The target is an RNA-binding S4 domain-containing protein from Erythrobacteraceae.

Target sequence: MSECGDRGESLRIDRLLWMLRLAKSRSAAQEIVGSGHIRRNGIRVTRMSQPVCAGDVLTVPLGRAIRVIELASLPTRRGPALEAQSHYRELGSGGHIGETVTPALDDPDMRP

Starting nanobody, numbered sequentially along the chain: EVQLVESGGGVVQPGGSLRLSCAASGFTSDKIEDYWYRQAAGIERELIATIDYEGDPNYVDSVKGRFTISRDNSENTMYLQMNSLRAEDTGLYYCARFVGDGRPRFYWGQGTLVTVSS

A model of the two together, with the target as the first chain:
């Protein structure tokens, strides 16, 4: 399978979810991956051993919330929450990527 | 250049339905995932529905069974069918698109307002 190309080191997605504290245990991480709802770069993840690497974007549906994160780096352990959070950024939370100014109203010039 | 434009927002009574549209233009990649987000006043924007490159959807629990995301690739348009609307569904609704090939990029629409009130 196409892994990470030129992006260097990789980590199994089930371990990543656990190390980033997106799952409370390794078995919970495996359940999340096994549900078949995670996407890596828009493509369904089918295996718990799916390699992920820095620069990947993961869509992680967790029931109450759906998380879309971009990996800035790979964790080497399950550390404290601030350490885990340093490895990724949340997309769609008002950051720089593609964010538009959100006026409350439709622009009438944009309507047919 | 790429663009996402939402439409279909409006005022509706509780229990009513609306269908939102998101017209996409200028995109050349098929490695995409599309999203609907919403933002109520004073609350962080929340992701409520996704549809992946193969057309498989996901939903947060609060909208599951009431909202349906879909995409018509021949019209370059994504939809959100909203049924059984509740007051807590009021907010600005945004479509978004992730393009995963090349350098990953995330694009936003400008939003369309949905108001659920009696």
């Amino acid at each position: 399978m196409s892994e990470c190309g030129d992006r260097g080191e990789s980590l199994r997605i089930d371990r990543l979810l656990w190390m980033l504290r997106l799952a409370k245990s390794r078995s919970a991480a495996q359940e999340i991956v096994g549900s078949g709802h995670i996407r890596r770069n828009g493509i369904r993840v089918t295996r718990m051993s799916q390699p992920v690497c820095a620069g990947d974007v993961l869509t992680v549906p967790l029931g109450r919330a759906i998380r879309v994160i971009e990996l800035a780096s790979l964790p080497t352990r399950r550390g404290p929450a601030l350490e885990a959070q340093s490895h990724y950024r949340e997309l769609g939370s008002g950051g720089h990527i593609g964010e538009t100014v959100t006026p409350a109203l439709d622009d009438p010039d944009m309507r047919p | 250049e790429v663009q996402l434009v939402e439409s279909g927002g409006g005022v509706v009574q509780p229990g009513g339905s609306l269908r939102l549209s998101c017209a996409a233009s200028g995109f050349t990649s098929d490695k995409i995932e599309d999203y609907w987000y919403r933002q109520a006043a004073g609350i962080e924007r929340e992701l409520i529905a996704t549809i992946d490159y193969e057309g498989d959807p996901n939903y947060v629990d609060s909208v599951k069974g009431r909202f349906t995301i879909s995409r018509d690739n021949s019209e370059n348009t994504m939809y959100l069918q909203m049924n059984s609307l509740r007051a807590e569904d009021t907010g600005l609704y945004y479509c978004a698109r992730f393009v995963g090939d090349g350098r990953p990029r995330f694009y936003w629409g400008q939003g369309t307002l949905v108001t659920v009130s009696s």

All structures and outcomes described here are computed predictions rather than measurements, and real binding may differ.

The first round introduces Y35R/Y59H into the binder, and the variant ranks far worse than the starting design, which remains the reference. Y35 in CDR1 originally rests against target V68, while Y59 in CDR2 only grazes target G63 and I66. The variant cannot be placed reliably on the target, so its contacts are unknown. A charged arginine may suit the nonpolar V68 poorly, but the two replacements cannot be judged separately.

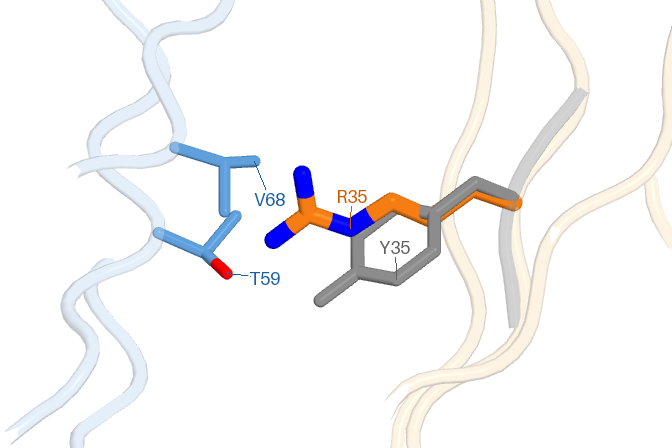
Y35R near target T59 and V68, with the variant laid onto the earlier pose; the old side chain is gray, the new one orange and the target residues blue. Only one of the repeated predictions is pictured each time, with dashes for its possible hydrogen bonds; the text follows the consensus of the predictions, so the two can differ.

In the second round, E33M scores above the reference and is carried forward. The CDR1 glutamate lies against target R39 and T59 and forms a hydrogen bond with T59. Methionine gives up that bond but keeps both neighbours as the pose shifts. Despite the nearby arginine, the site seems to value a flexible nonpolar chain over a carboxylate, which is costly to strip of water.

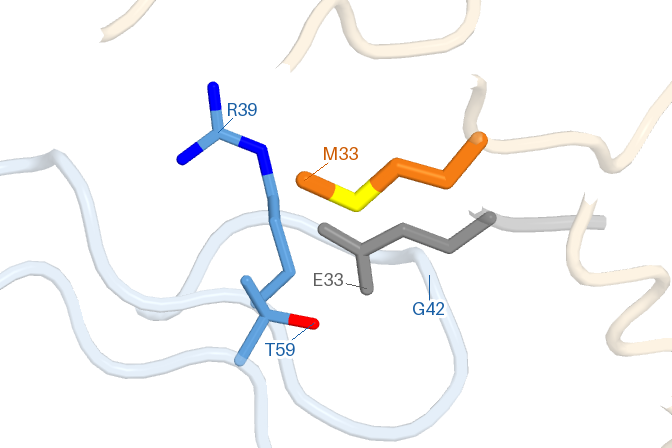
E33M beside target R39, G42 and T59.

E54R, in CDR2, ranks about level with the reference and is not kept. The glutamate only brushes target R44, and the arginine finds no lasting partner. The pose shifts and binder Y53 meets target I43, with no net benefit. Tolerance of a charge reversal suggests that position 54 is peripheral.

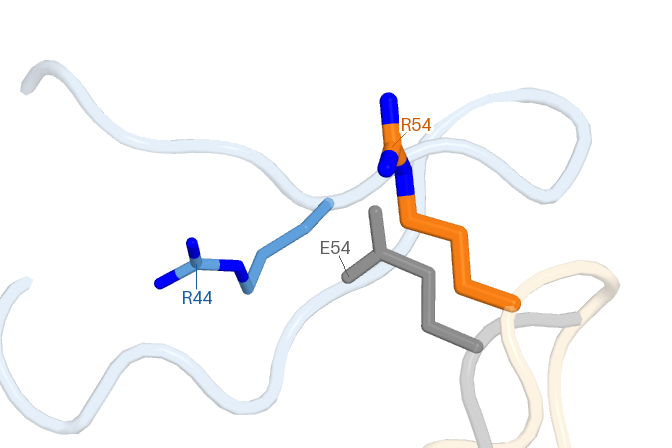
E54R near target R44.

Y59M is predicted to be advantageous and joins E33M in the reference. Tyrosine makes marginal contact with target G63 and I66, and methionine is similarly marginal against I66 alone. These contacts do not explain the improvement.

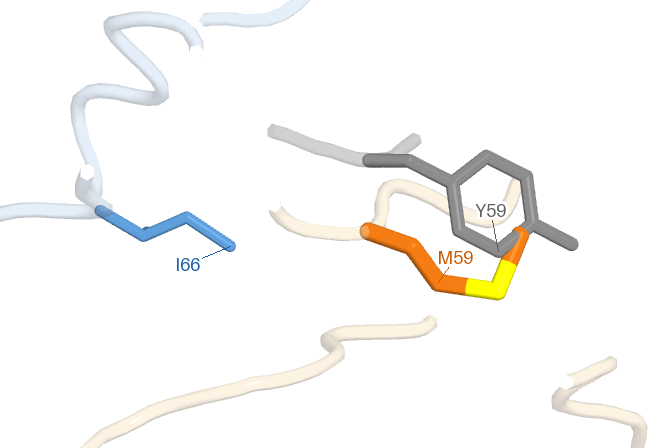
Y59M near target I66.

The fifth round, R105K in CDR3, leaves predicted binding essentially unchanged, and the arginine stays. Neither side chain holds a consistent contact with the target, so exchanging one long, positive residue for another has little to disturb.

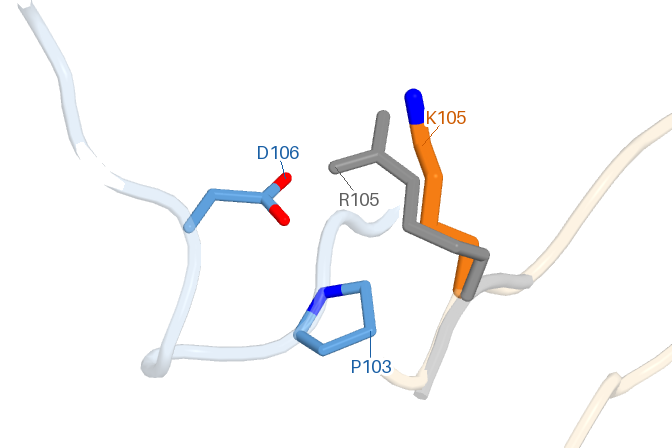
R105K with target P103 and D106, the old binder laid onto the new pose.

With F106N, one position further along CDR3, the design scores far below the reference and is set aside. The phenylalanine sits against target L91, whereas the asparagine variant has no dependable docking arrangement. Because this replacement comes alone, the loss belongs to position 106. A short, polar amide probably cannot provide the nonpolar surface that the ring offers to the leucine.

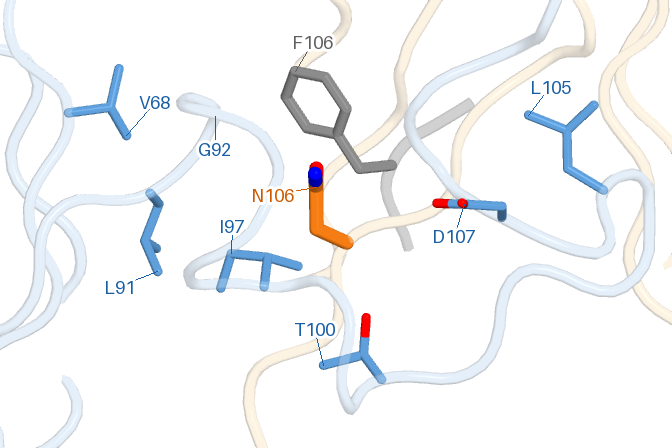
F106N among target residues including V68, L91, G92 and I97.

Y35F gives weaker predicted binding, so the tyrosine is retained. In the current reference, binder Y35 both contacts target V68 and forms a hydrogen bond with target T59. Phenylalanine preserves the V68 contact but lacks the hydroxyl needed for the bond. As that group is the only difference between the two residues, the result suggests that the polar link to T59 adds something the ring alone cannot supply.

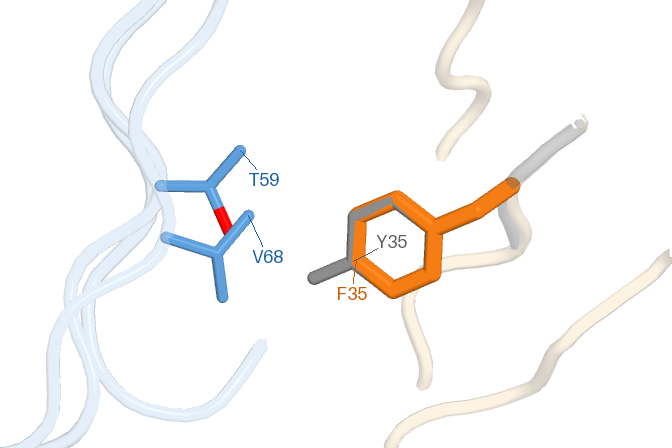
Y35F beside target T59 and V68, the old binder laid onto the new pose.

The eighth round combines F98L/G100S in CDR3; the variant ranks better and becomes the reference. Leucine keeps the contacts that phenylalanine makes with target N41 and V57. At position 100, glycine scarcely reaches target N41, whereas serine settles against it and forms a hydrogen bond with its backbone. Hydrogen bonds also appear in the framework, from binder Y37 to the backbone of target L91 and between the backbones of binder D61 and target R64. The serine bond is a plausible source of the gain, although the smaller leucine could also help the surfaces fit, and neither replacement is tested alone.

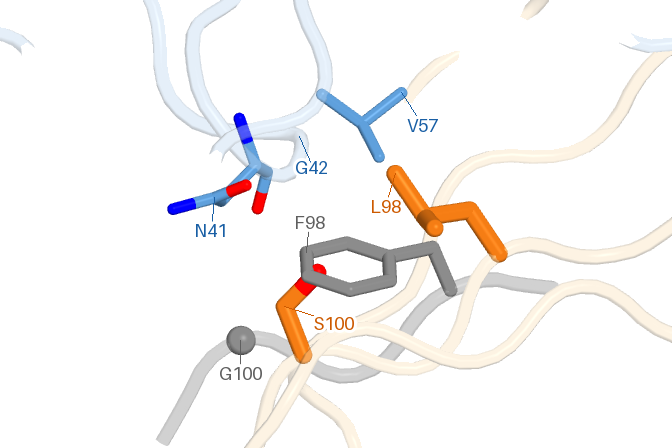
F98L/G100S with target N41, G42 and V57.

M59V is predicted to be tolerated, without an advantage, and methionine stays. Both residues only skim target I66. Elsewhere, binder D52 settles against target R39 and binder Y53 engages target G42 and I43, while binder V60 loses target A65 and binder D61 loses its backbone bond to target R64. These gains and losses may roughly offset one another.

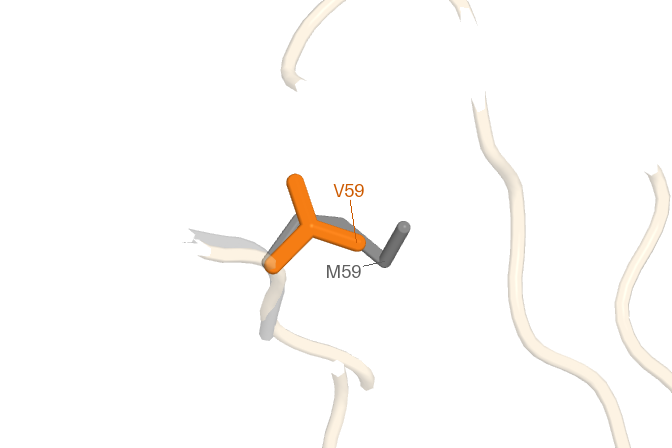
M59V with the old binder laid onto the new pose, and no target residue close enough to be drawn.

In the tenth round, R105T scores about the same as the reference and is not adopted. The arginine now lies just within reach of target T102, and threonine has no persistent contact. Both length and positive charge can apparently be removed here at little cost, as expected of a side chain at the margin of the interface.

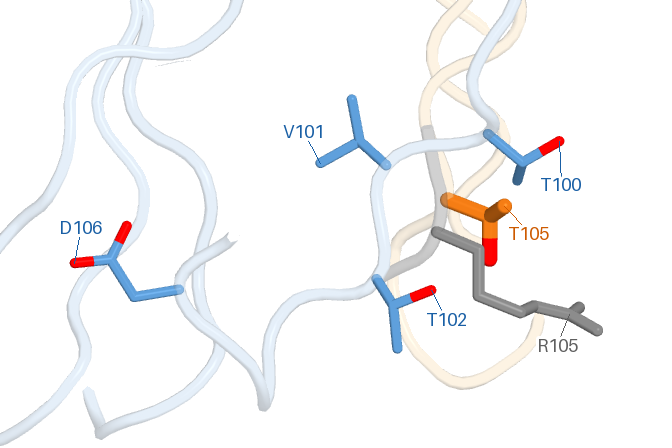
R105T near target T100, V101, T102 and D106.

D56P/F106Y is predicted to be severely damaging and is discarded. D56 in CDR2 forms salt bridges with target R39 and R44, and proline loses them, remaining only faintly in contact with R39. At position 106, tyrosine keeps target L91 but exchanges target V101 for V68 and P103. Binder D52 gains contact with target R39, while the backbone bond from binder D61 to target R64 disappears. Removing an acid from between the arginines is a likely cause, though the constraint of proline or the added tyrosine hydroxyl could also contribute.

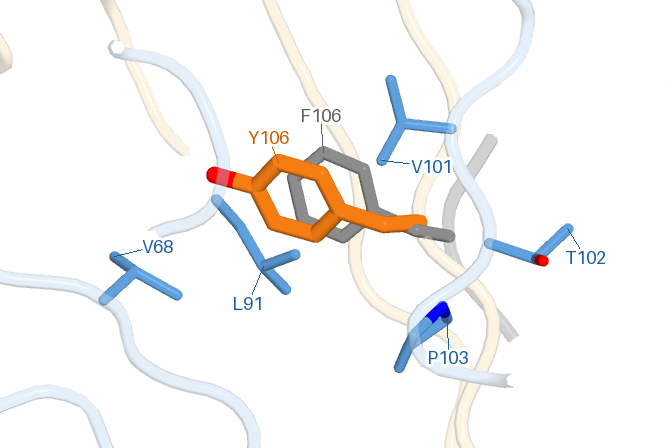
F106Y among target V68, L91, V101, T102 and P103.

N58L/S100P ranks worse, leaving the reference unchanged. Leucine at CDR2 position 58 keeps the asparagine's contact with target I66 and adds target H37. Proline at 100 still lies against target N41 but cannot donate the serine's hydrogen bond. In the shifted pose, binder D52 and Y53 gain contacts, while binder T50 leaves target I66, binder V60 leaves target A65 and binder D56 loses its salt bridge to target R39. The missing polar interactions may account for the decline, which cannot be assigned to either replacement alone.

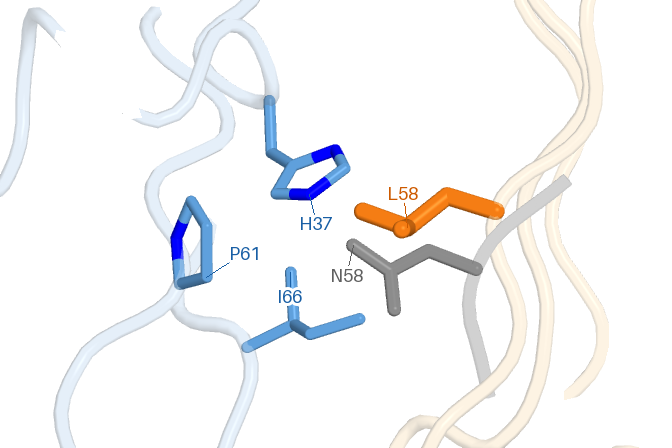
N58L beside target H37, P61 and I66.

Restoring the starting residue with M59Y gives a design that ranks alongside the reference, and methionine is retained. Either side chain only grazes target I66. The pose moves, bringing binder D52 and Y53 against target R39, G42 and I43, at the expense of the contacts of binder T50 with target I66 and of binder D61 with the backbone of target R64. The earlier advantage of methionine is not seen in this background, so it may depend on the rest of the sequence.

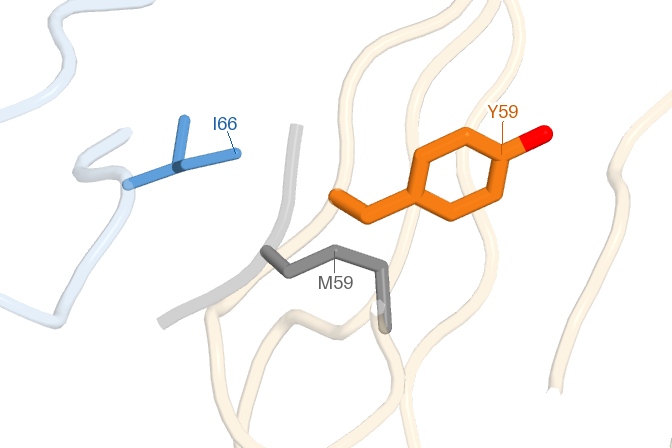
M59Y near target I66.

Predicted binding is much weaker with P104G, and the CDR3 proline is kept. Proline rests on target V57, whereas glycine makes only glancing contacts with target N41, G55, V57 and E70. The pose shifts, with gains at binder D52 and Y53 and losses at binder V60 and D61. Proline probably serves both as a small nonpolar surface for V57 and as a restraint on the loop, and the flexible glycine can fill neither role.

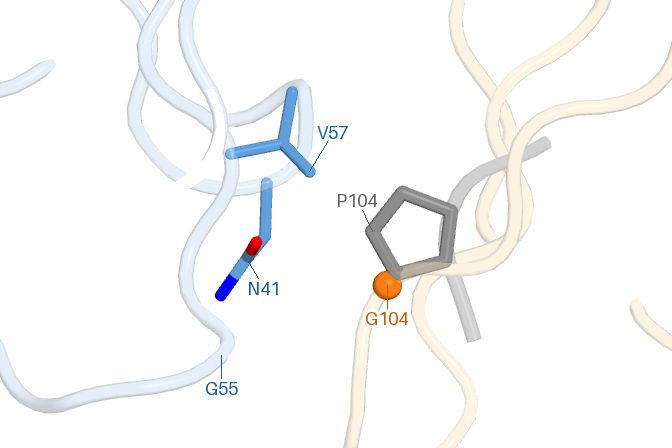
P104G with target N41, G55 and V57.

The fifteenth round, R105S/F106K, scores below the reference and is not carried forward. Serine loses the arginine's faint contact with target T102. Lysine still reaches target L91 but not target V101, and the backbone bond between binder D61 and target R64 is lost. Given the tolerance of position 105, F106K is the likelier cause. The lysine's methylene chain may partly stand in for the ring, which would fit a milder loss than with asparagine, although the backgrounds differ.

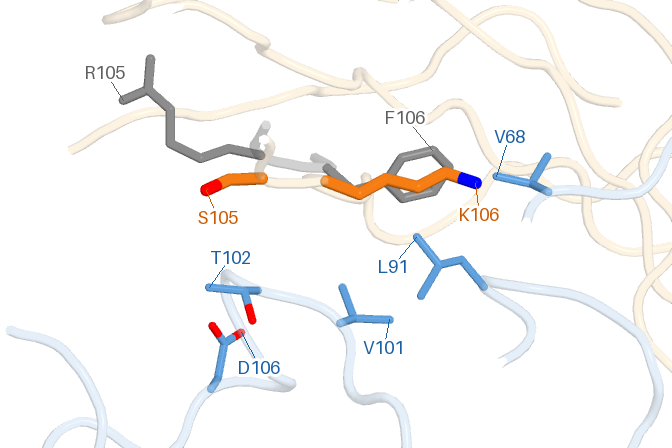
R105S/F106K with target V68, L91, V101, T102 and D106.

N58Q is predicted to be neutral, and the reference keeps its asparagine. The longer amide trades contact with target I66 for contact with target H37, including a hydrogen bond to its backbone. One interaction seems to substitute for the other, which shows that a new hydrogen bond need not improve a design.

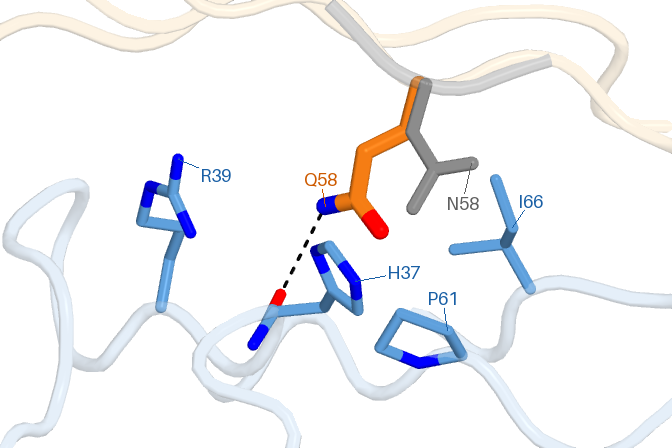
N58Q among target H37, R39, P61 and I66.

The combination M59Y/R105S ranks about the same as the reference and is not retained. Position 59 stays at the fringe of target I66, and S105 lacks the arginine's slight contact with target T102. The pose shifts much as it does with M59Y alone, and binder D56 also loses its salt bridge to target R39. That serine is tolerated here supports attributing the loss with R105S/F106K to the lysine.

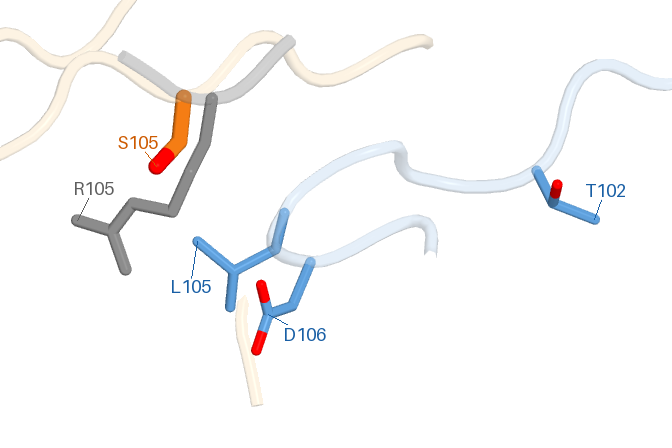
R105S near target T102, L105 and D106.

Y53R/M59Y scores on a par with the reference, which stays in place. Y53 in CDR2 has no stable partner in the reference, whereas arginine forms a hydrogen bond to the backbone of target N41, pairs its own backbone with that of target G42 and lies against target I43. Position 59 remains marginal to target I66. As the pose shifts, binder D52 gains contact with target R39, but binder T50, D56 and D61 lose interactions with target I66, R39 and R64, respectively. The G42 and I43 contacts also arise with M59Y alone, so they do not require arginine.

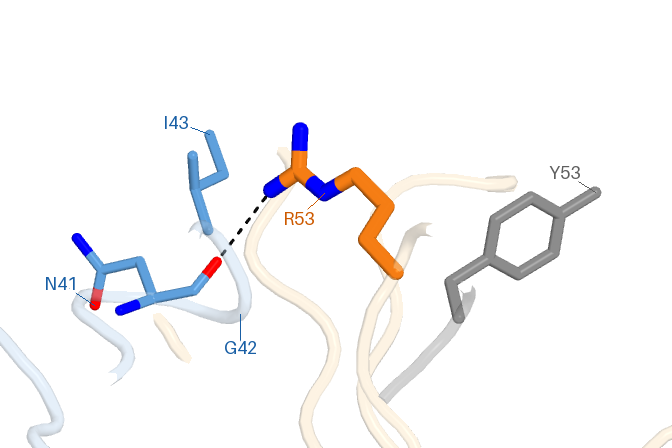
Y53R beside target N41, G42 and I43.

I32K/T50E ranks far worse and is rejected. I32 in CDR1 hardly reaches target G42, and lysine makes no consistent contact there. At CDR2 position 50, both threonine and glutamate lie against target I66. The pose shifts, and although binder D52 gains contact with target R39, binder D56 loses its salt bridge to that residue, and binder N58 and V60 leave target I66 and A65, respectively. A carboxylate pressed against isoleucine is a plausible penalty, but an effect of I32K on the shape of CDR1 cannot be excluded.

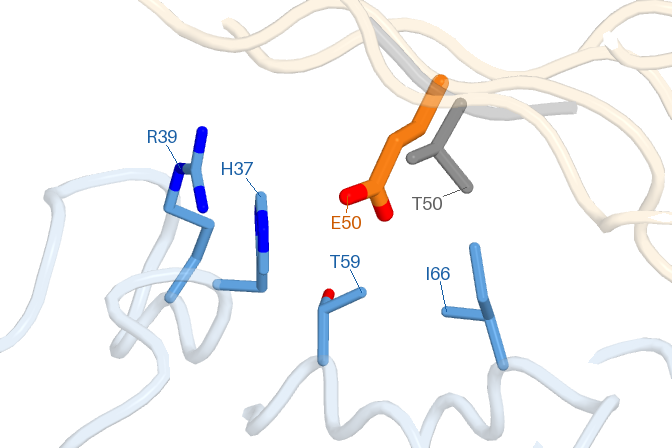
T50E with target H37, R39, T59 and I66.

The best design of the series is the reference established in the eighth round, E33M/Y59M/F98L/G100S. It ranks far better than the starting design, and its interface is predicted with confidence.

Final sequence: EVQLVESGGGVVQPGGSLRLSCAASGFTSDKIMDYWYRQAAGIERELIATIDYEGDPNMVDSVKGRFTISRDNSENTMYLQMNSLRAEDTGLYYCARLVSDGRPRFYWGQGTLVTVSS

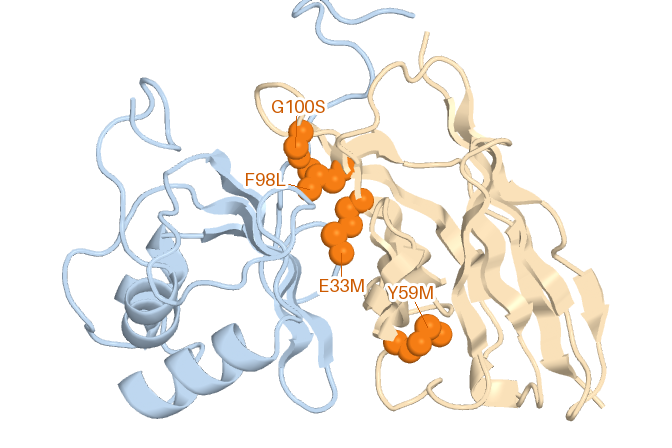
The final complex, with the target in pale blue, the binder in pale orange and the side chains that differ from the start as orange spheres.

Against this target, the predictions favor a binder that covers the nonpolar residues of the strands and adjoining loops while satisfying particular polar groups. In CDR1, this means methionine over glutamate at 33, against target R39, G42 and T59, and tyrosine at 35, with its ring on target V68 and its hydroxyl bonded to T59. In CDR3, they favor proline at 104 on target V57, phenylalanine at 106 on target L91 and V101, and the pairing of leucine at 98 with serine at 100 around target N41 and V57.

The modelled interface also sets the acidic binder residues D52 and D56 against target R39, with D56 reaching target R44 as well, and surrounds target I66 with the uncharged binder residues L47, T50, N58 and V60. In the binder framework, Y37, E44 and W108 meet the target loop from L91 to G94, and D61 bonds to the backbone of target R64, though none of these framework positions is varied. Binder positions 54 and 105 accept quite different side chains, 53 accepts arginine and 58 glutamine, and 59 shows no consistent preference.

The predictions argue most directly against removing the hydroxyl at 35, placing glycine at 104 or putting a small polar residue at 106. On the less certain evidence of paired replacements, they also disfavor a charge at 35, 50 or 106, where the binder faces nonpolar target residues, and proline at 56 or 100, where it removes salt bridges or a hydrogen bond.